# Side-chain changes in a minibinder against a KfrA domain protein

Target, a KfrA N-terminal DNA-binding domain-containing protein from Betaproteobacteria: MSSTSETAEERFRQAFERLRDGHPRLLPRGTVVSQNNVAREAGADPSALKKSRYPVLVREIQTWVEIHDQLREVKAERQRRRRERETLESKVKRLTMERDSAQSKLENAHRAVLELLQENALLRVQVDELQPPPTPLRR

Starting design, an 81-residue minibinder: SKAFEEMKLYMRIFIELIDPMKLDDEDIEEIAKILLKKFSKNVSKKELYLTLEDAEKKLKKKGNYNAYKIIKKEFMKVINS

Predicted complex (target, then binder):
């Protein structure tokens, strides 16, 4: 009737846009974007927004929802992998520090053994210098 | 073809979502792979090139050459296979 009135399709498109932007007028803020909710946001029964009547718009809504859901799944899976990797990286860091500490202790022990062997050898020389050689038997 | 029209719609909406959802390189790569898995068997190589050309124009207009580079890389894997 009015030349300035929106078509039903235009009202549905604007409802779709409001829901995508998170600024619905009729539905609560945060309402999930879906074909049924687009119809409800436009003030219509969900049965009014049918693919047979609005094939292009319904396909756009369905495609948008599909991609949005796929992105949520991709991001969630990557976040799970990051948490798992961070756990593994933390374990590797701890084990590396434990290995380095053990290596340091082994190096110190080896040094101590070498020092004791040198001291033992010196003491053996000192003992040998204090013991005269045995007297040869005649015979 | 109907699959070609659906692929173009999917690509258009994908490109429109890059900035508002703040998609990083890995997101863009994964969605490009999903798009190609969904449509590549039902479209010709010519139709893949046309979709990529249209995506280039849209992404250059937005100044997002990085997204185009990633999408092109994935498309060329399928075209050259």
């Amino acid at each position: 009737m009015s030349s300035t009135s929106e078509t039903a399709e235009e009202r549905f498109r604007q409802a779709f846009e409001r829901l995508r932007d998170g600024h619905p007028r009729l539905l609560p803020r945060g309402t999930v974007v879906s074909q049924n909710n687009v119809a409800r946001e436009a003030g219509a029964d969900p049965s009014a927004l049918k693919k047979s009547r609005y094939p292009v718009l319904v396909r756009e809504i369905q495609t948008w929802v599909e991609i949005h859901d796929q992105l949520r799944e991709v991001k969630a899976e990557r976040q799970r992998r990051r948490r798992e990797r961070e756990t593994l990286e933390s374990k590797v860091k701890r084990l590396t520090m434990e290995r380095d500490s053990a290596q340091s202790k082994l190096e110190n022990a080896h040094r101590a053994v070498l020092e004791l062997l040198q001291e033992n050898a010196l003491l053996r020389v000192q003992v040998d210098e204090l013991q005269p050689p045995p007297t040869p038997l005649r015979r | 073809s109907k699959a070609f029209e659906e692929m173009k719609l999917y690509m258009r909406i994908f490109i429109e979502l890059i900035d508002p959802m703040k998609l990083d390189d890995e997101d863009i790569e994964e969605i490009a792979k999903i798009l190609l898995k969904k449509f590549s068997k039902n479209v010709s190589k010519k139709e893949l090139y046309l979709t990529l050309e249209d995506a280039e124009k849209k992404l250059k207009k937005k100044g997002n050459y990085n997204a185009y580079k990633i999408i092109k890389k994935e498309f060329m894997k399928v075209i050259n296979s």

The site is a helical surface of the target. Helix 1 of the starting binder lies along target R59, E60, T63, W64 and I67, and the loop after it meets target H68 and L71. Binder helix 2 covers target Q70, L71 and V74 and pairs charges with target E66, K75, R78 and R82.

All structures and binding outcomes here come from prediction rather than measurement. Each mutant is made from, and compared with, the working design, meaning the best one so far.

## Y10H

Y10H on the binder leaves predicted binding about level with the starting design. In helix 1, Y10 rests against target T63 and I67 and hydrogen-bonds to target Q70. Histidine keeps the packing without the hydrogen bond, while binder L17 gains contact with target H68 and L71, and binder D27 loses its salt bridge to target K75. A smaller ring appears adequate here, but the working design is unchanged.

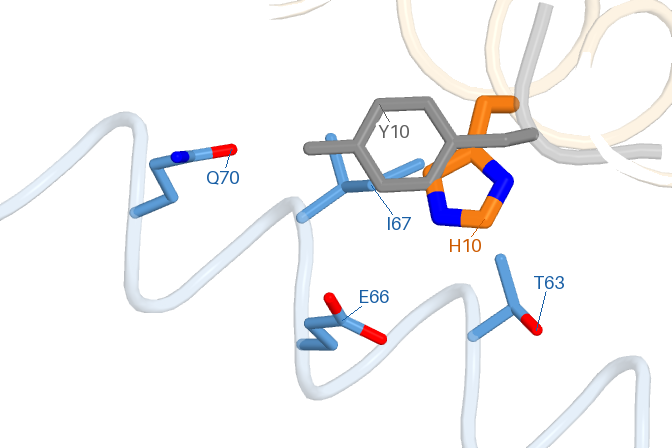
Y10H beside target T63, E66, I67 and Q70, with the old side chain in gray, the new one in orange and target residues in blue. Only one of the repeated predictions is pictured each time, with dashes for its possible hydrogen bonds; the text goes by what most predictions agree on, which may be fewer bonds.

## E26M

E26M, compared with the working design, is predicted to preserve affinity. Binder E26, in helix 2, lies against target R78 and forms salt bridges with R78 and R82. Neutral methionine retains only the packing on R78. The charge pairs may be worth little, as is common where water competes for them, and E26 stays.

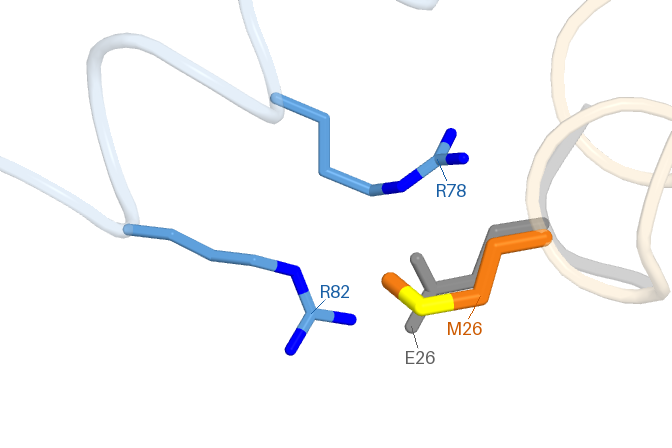
E26M with target R78 and R82.

## E26Q

E26Q in the binder likely performs on par with the working design. Glutamine has the shape of glutamate without its charge. It still leans on target R78, and a hydrogen bond to that residue replaces the salt bridges. This again suggests that the charge is dispensable, and the change is not adopted.

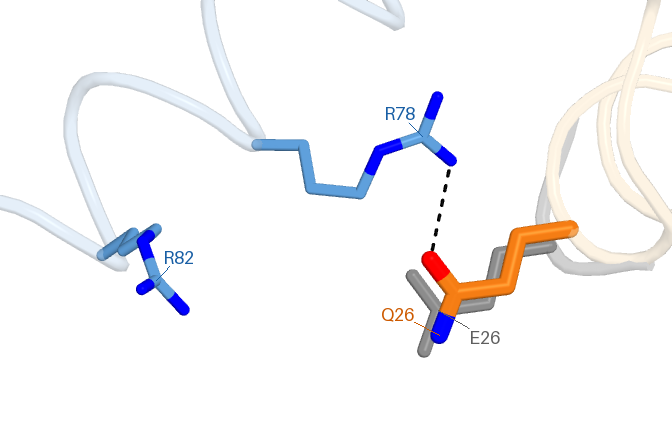
E26Q with target R78 and R82.

## E26F

As a result of E26F, predicted affinity is neither gained nor lost. The ring gives up the salt bridges, stays against target R78 and also reaches target V74. Elsewhere, binder E6 and L17 pick up target R59 and L71, respectively, while binder Y10 leaves target T63. The added nonpolar surface brings no net benefit, so glutamate remains.

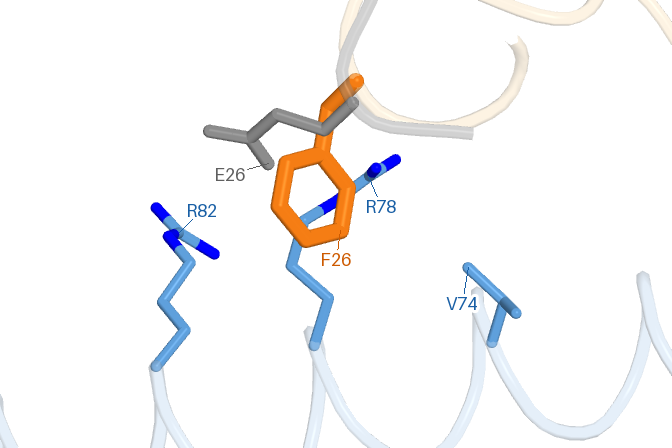
E26F with target V74, R78 and R82.

## L9I

The L9I mutant is classed as reducing predicted affinity and is set aside. Binder L9, in helix 1, spans target R59, E60 and T63, whereas isoleucine touches only T63. The two side chains are equal in size, but isoleucine branches closer to the backbone. Leucine's branched tip probably fits better against the carbon stems of the charged target residues.

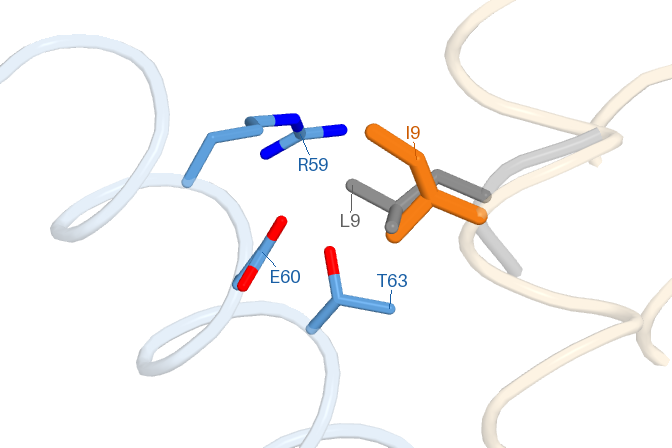
L9I with target R59, E60 and T63.

## R12Y

R12Y on the binder lowers predicted binding relative to the working design. R12, in helix 1, forms a salt bridge with target E60. Tyrosine finds no lasting partner, and binder Y10 also loses contact with target T63. The long, positive arginine seems to help hold this part of the helix in place, and it is retained.

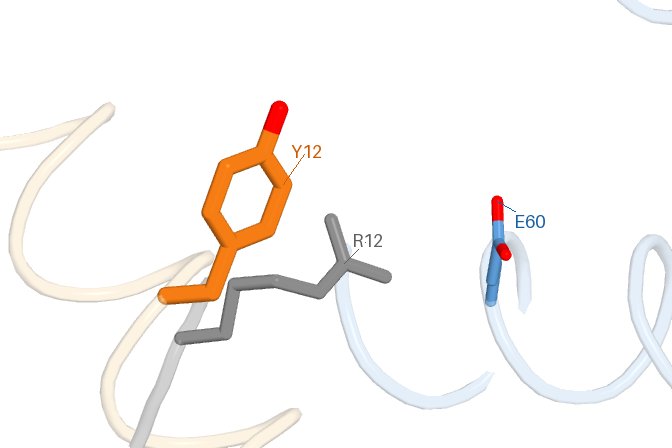
R12Y with target E60.

## M21E

M21E, compared with the working design, is predicted to enhance affinity, and the mutant becomes the new working design. M21, in the loop between binder helices 1 and 2, packs against target H68 and L71, while glutamate makes no persistent contact. The backbone of neighboring binder K22 gains a hydrogen bond to target K75, and binder L9 loses contact with target E60.

The benefit therefore looks indirect. A side chain that prefers water may let the loop settle differently against the target, although the contacts do not establish this.

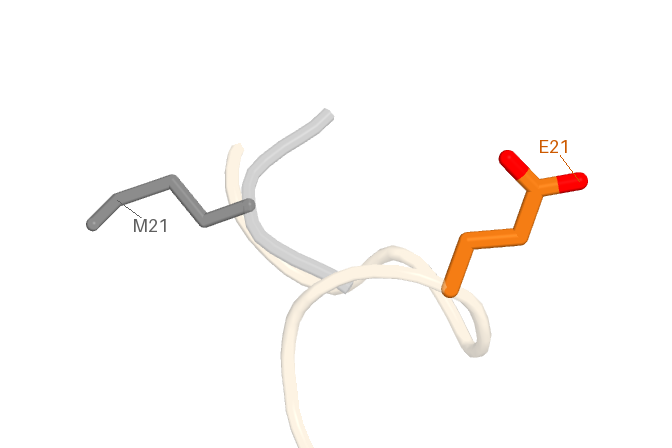
M21E, with the old binder laid onto the new pose and no target residue close enough to be drawn.

## Y10H on the M21E background

Y10H in this binder is likely to bind about as well as the working design. Histidine again preserves the packing on target T63 and I67, and this time it hydrogen-bonds to target E66 in place of Q70. The position seems to accept either polar ring without needing a particular hydrogen-bond partner. Tyrosine is kept.

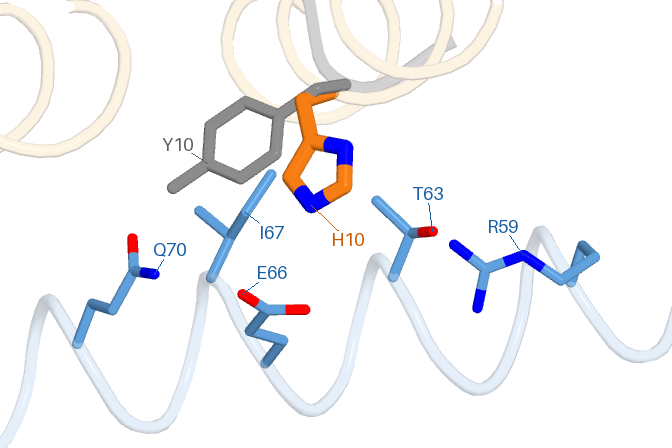
Y10H with target R59, T63, E66, I67 and Q70.

## Y68F

As a result of Y68F, predicted affinity falls, and the change is dropped. Binder position 68 is in helix 4, where neither tyrosine nor phenylalanine makes sustained contact with the target. The interface contacts do not explain the loss. The missing hydroxyl may matter to the binder's own fold.

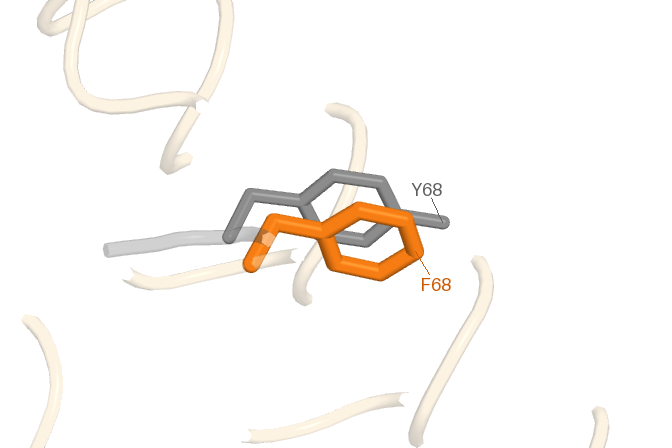
Y68F, with no target residue close enough to be drawn.

## Y10L

The Y10L mutant is classed as strongly reducing predicted affinity and is discarded. Tyrosine packs on target T63 and I67 and hydrogen-bonds to target Q70, but with leucine the binder cannot be placed reliably on the target, so no new contacts can be read. Since histidine is tolerated, the position probably needs a flat ring, a polar group or both. Leucine supplies neither.

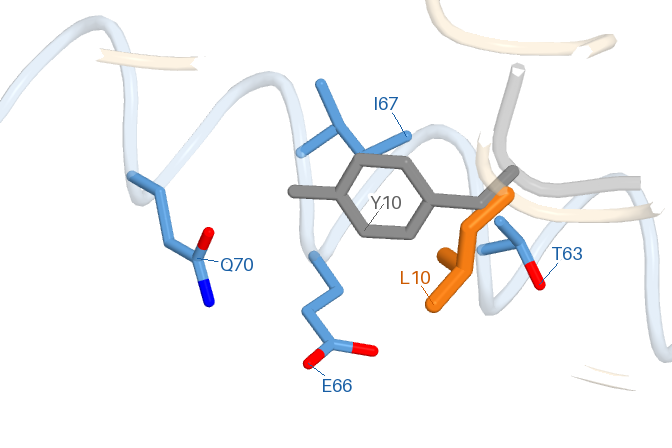
Y10L with target T63, E66, I67 and Q70.

## E6S

E6S on the binder leaves predicted binding essentially flat. In this comparison, both the glutamate and the shorter, neutral serine only graze target R59 from helix 1. Such a peripheral contact appears to contribute little, and the working design keeps E6.

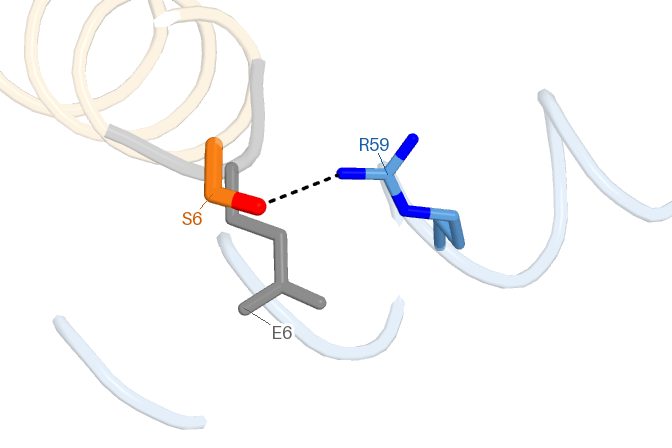
E6S with target R59.

## D27E

D27E, compared with the working design, is predicted to raise affinity and is carried forward alongside M21E. Binder D27, in helix 2, touches target L71 and forms salt bridges with target K75 and R78. Glutamate, longer by one methylene, lies along K75 and R78 and keeps only the salt bridge to R78.

Helix 1 contacts shift as well. Binder Y10 now packs on target Q70, binder F14 on target I67, and binder L17 moves from target I67 to target F16. The salt bridge from binder E16 to target R20 disappears, as does the backbone hydrogen bond from binder K22 to target K75. The longer acid may allow a better seating of the whole binder while preserving its charge pairing with R78.

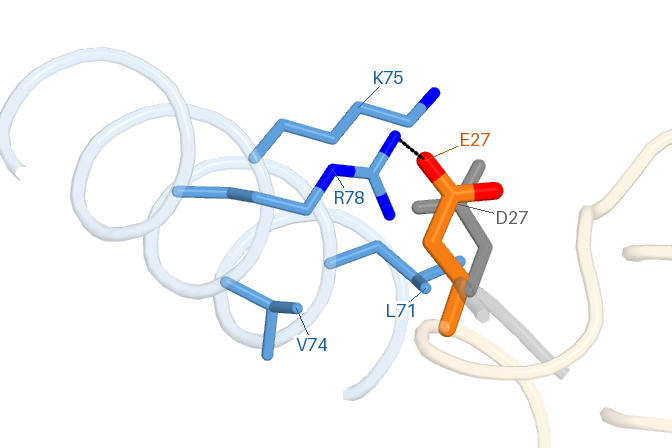
D27E with target L71, V74, K75 and R78.

## D24Q

D24Q in the binder is likely on par with the working design. D24, in the loop before helix 2, forms a salt bridge with target R78, whereas glutamine simply rests against it. Binder E27 shifts its packing from target R78 to V74, and binder E6 loses a salt bridge to target R59. With other binder acids near R78, this one may be redundant. The change is not adopted.

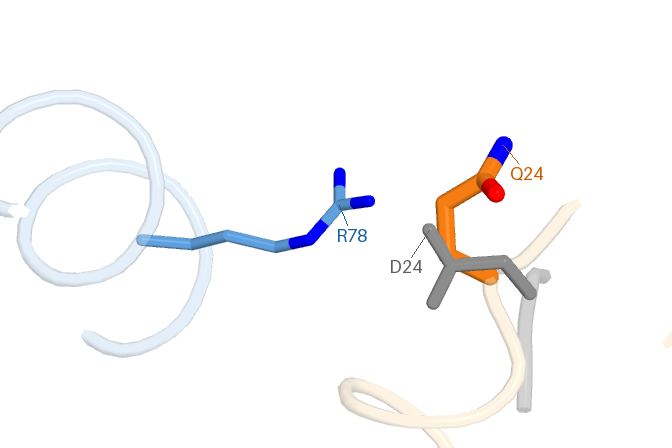
D24Q with target R78.

## K38R

As a result of K38R, predicted affinity neither rises nor falls appreciably. Lysine and arginine at this helix 2 position each form a salt bridge with target E66. Either long, positive side chain seems to serve, and lysine stays.

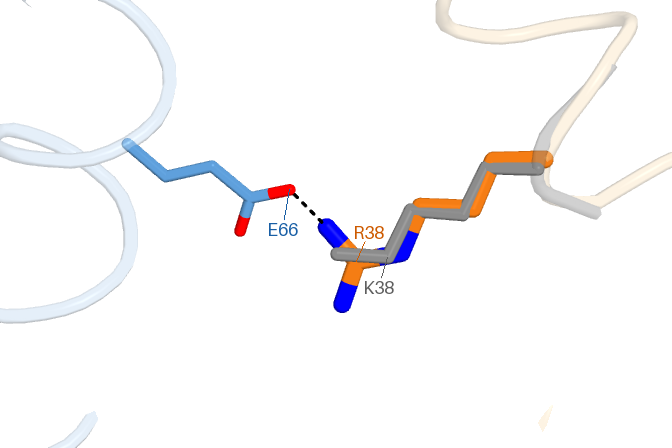
K38R with target E66.

## E27Y

The E27Y mutant is classed as sharply reducing predicted affinity, so E27 is retained. Tyrosine keeps the packing on target K75 and R78 and extends it to L71 and V74, but it cannot form the salt bridge to R78. The helix 1 packing that arrives with D27E is also undone: binder Y10 no longer packs on target Q70, binder F14 leaves target I67, and binder L17 returns from target F16 to I67.

Wider local contact thus does not ensure better predicted binding. The lost charge, the bulk of the ring or both may disturb how the binder sits.

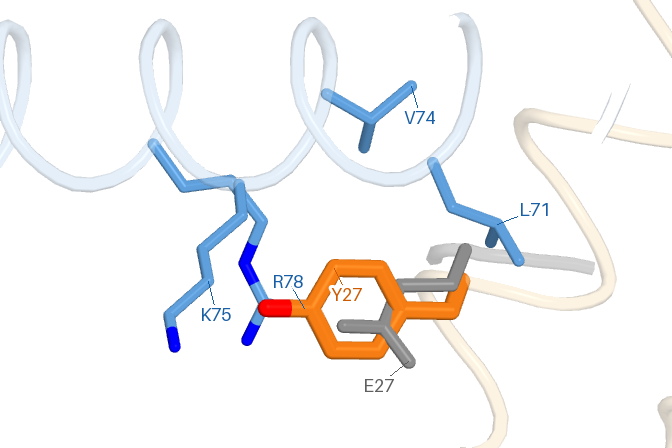
E27Y with target L71, V74, K75 and R78.

## E26S

E26S on the binder leaves predicted binding about the same. In the working design, E26 now packs on target R78 and forms salt bridges with target R78 and R81, while serine only brushes R78. Together with the methionine, glutamine and phenylalanine mutants, this suggests that neither size nor charge matters much here. E26 remains.

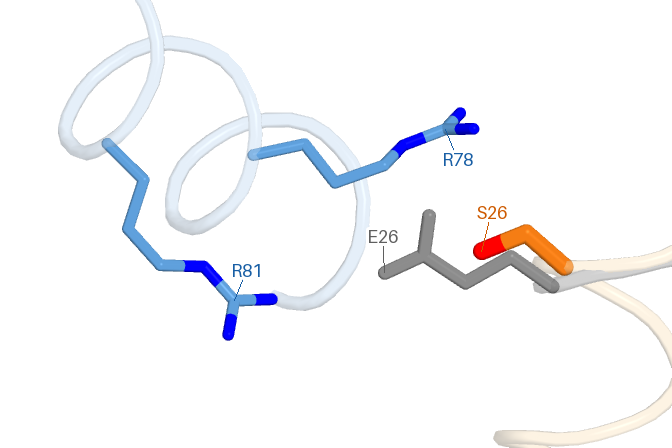
E26S with target R78 and R81.

## D24P

D24P, compared with the working design, is predicted to maintain affinity. Proline trades the salt bridge with target R78 for packing against it, and binder E27 gains a salt bridge to target K75 while losing its packing on R78. The loop appears to accommodate both the lost charge and a more constrained backbone. The working design is unchanged.

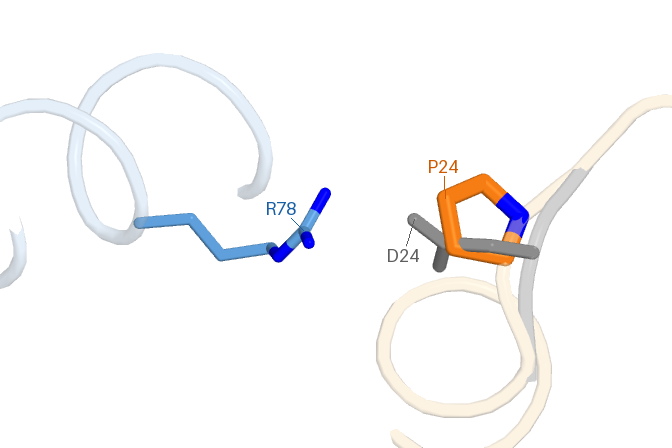
D24P with target R78.

## The final design

The best design overall carries M21E+D27E. It is predicted to bind far better than the starting design, and its interface is modelled with confidence.

Final sequence: SKAFEEMKLYMRIFIELIDPEKLDDEEIEEIAKILLKKFSKNVSKKELYLTLEDAEKKLKKKGNYNAYKIIKKEFMKVINS

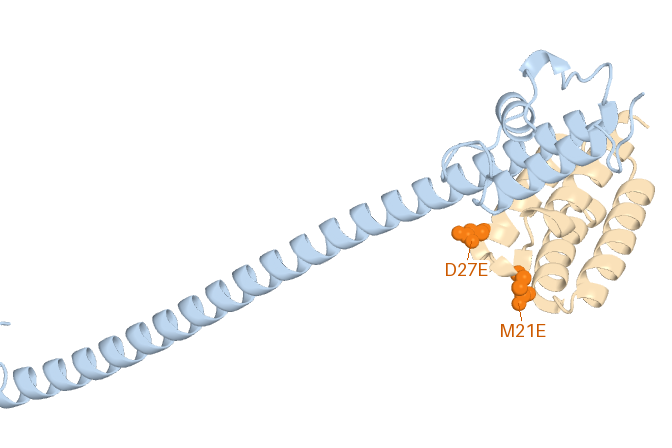
The whole final complex, with the target in pale blue, the binder in pale orange and the side chains that differ from the start as orange spheres.

## What the target wants from a binder

The predictions favor a largely nonpolar center bordered by selected charge pairs. From binder helix 1, I13, F14, L17 and I18 cover the patch around target W64 and I67, with L17 extending to target F16 and R20. Binder L23, E30, I31 and I34 cover target Q70, L71 and V74. These positions are not varied, so their importance rests on the modelled contacts alone.

Among the tested binder positions, the predictions favor leucine at 9 against target R59 and T63, a polar ring such as tyrosine or histidine at 10 over target T63 and I67, and arginine at 12 opposite target E60. Position 27 does best with glutamate beside target K75 and R78. Loop position 21 does better with glutamate than methionine, even without a steady target contact.

Binder positions 6, 24 and 26 tolerate losing their negative charge in single changes, and position 38 accepts lysine or arginine opposite target E66. The predictions argue most strongly against leucine at 10 and tyrosine at 27. They also disfavor isoleucine at 9, tyrosine at 12 and removal of the hydroxyl from binder Y68, although that residue has no lasting contact with the target.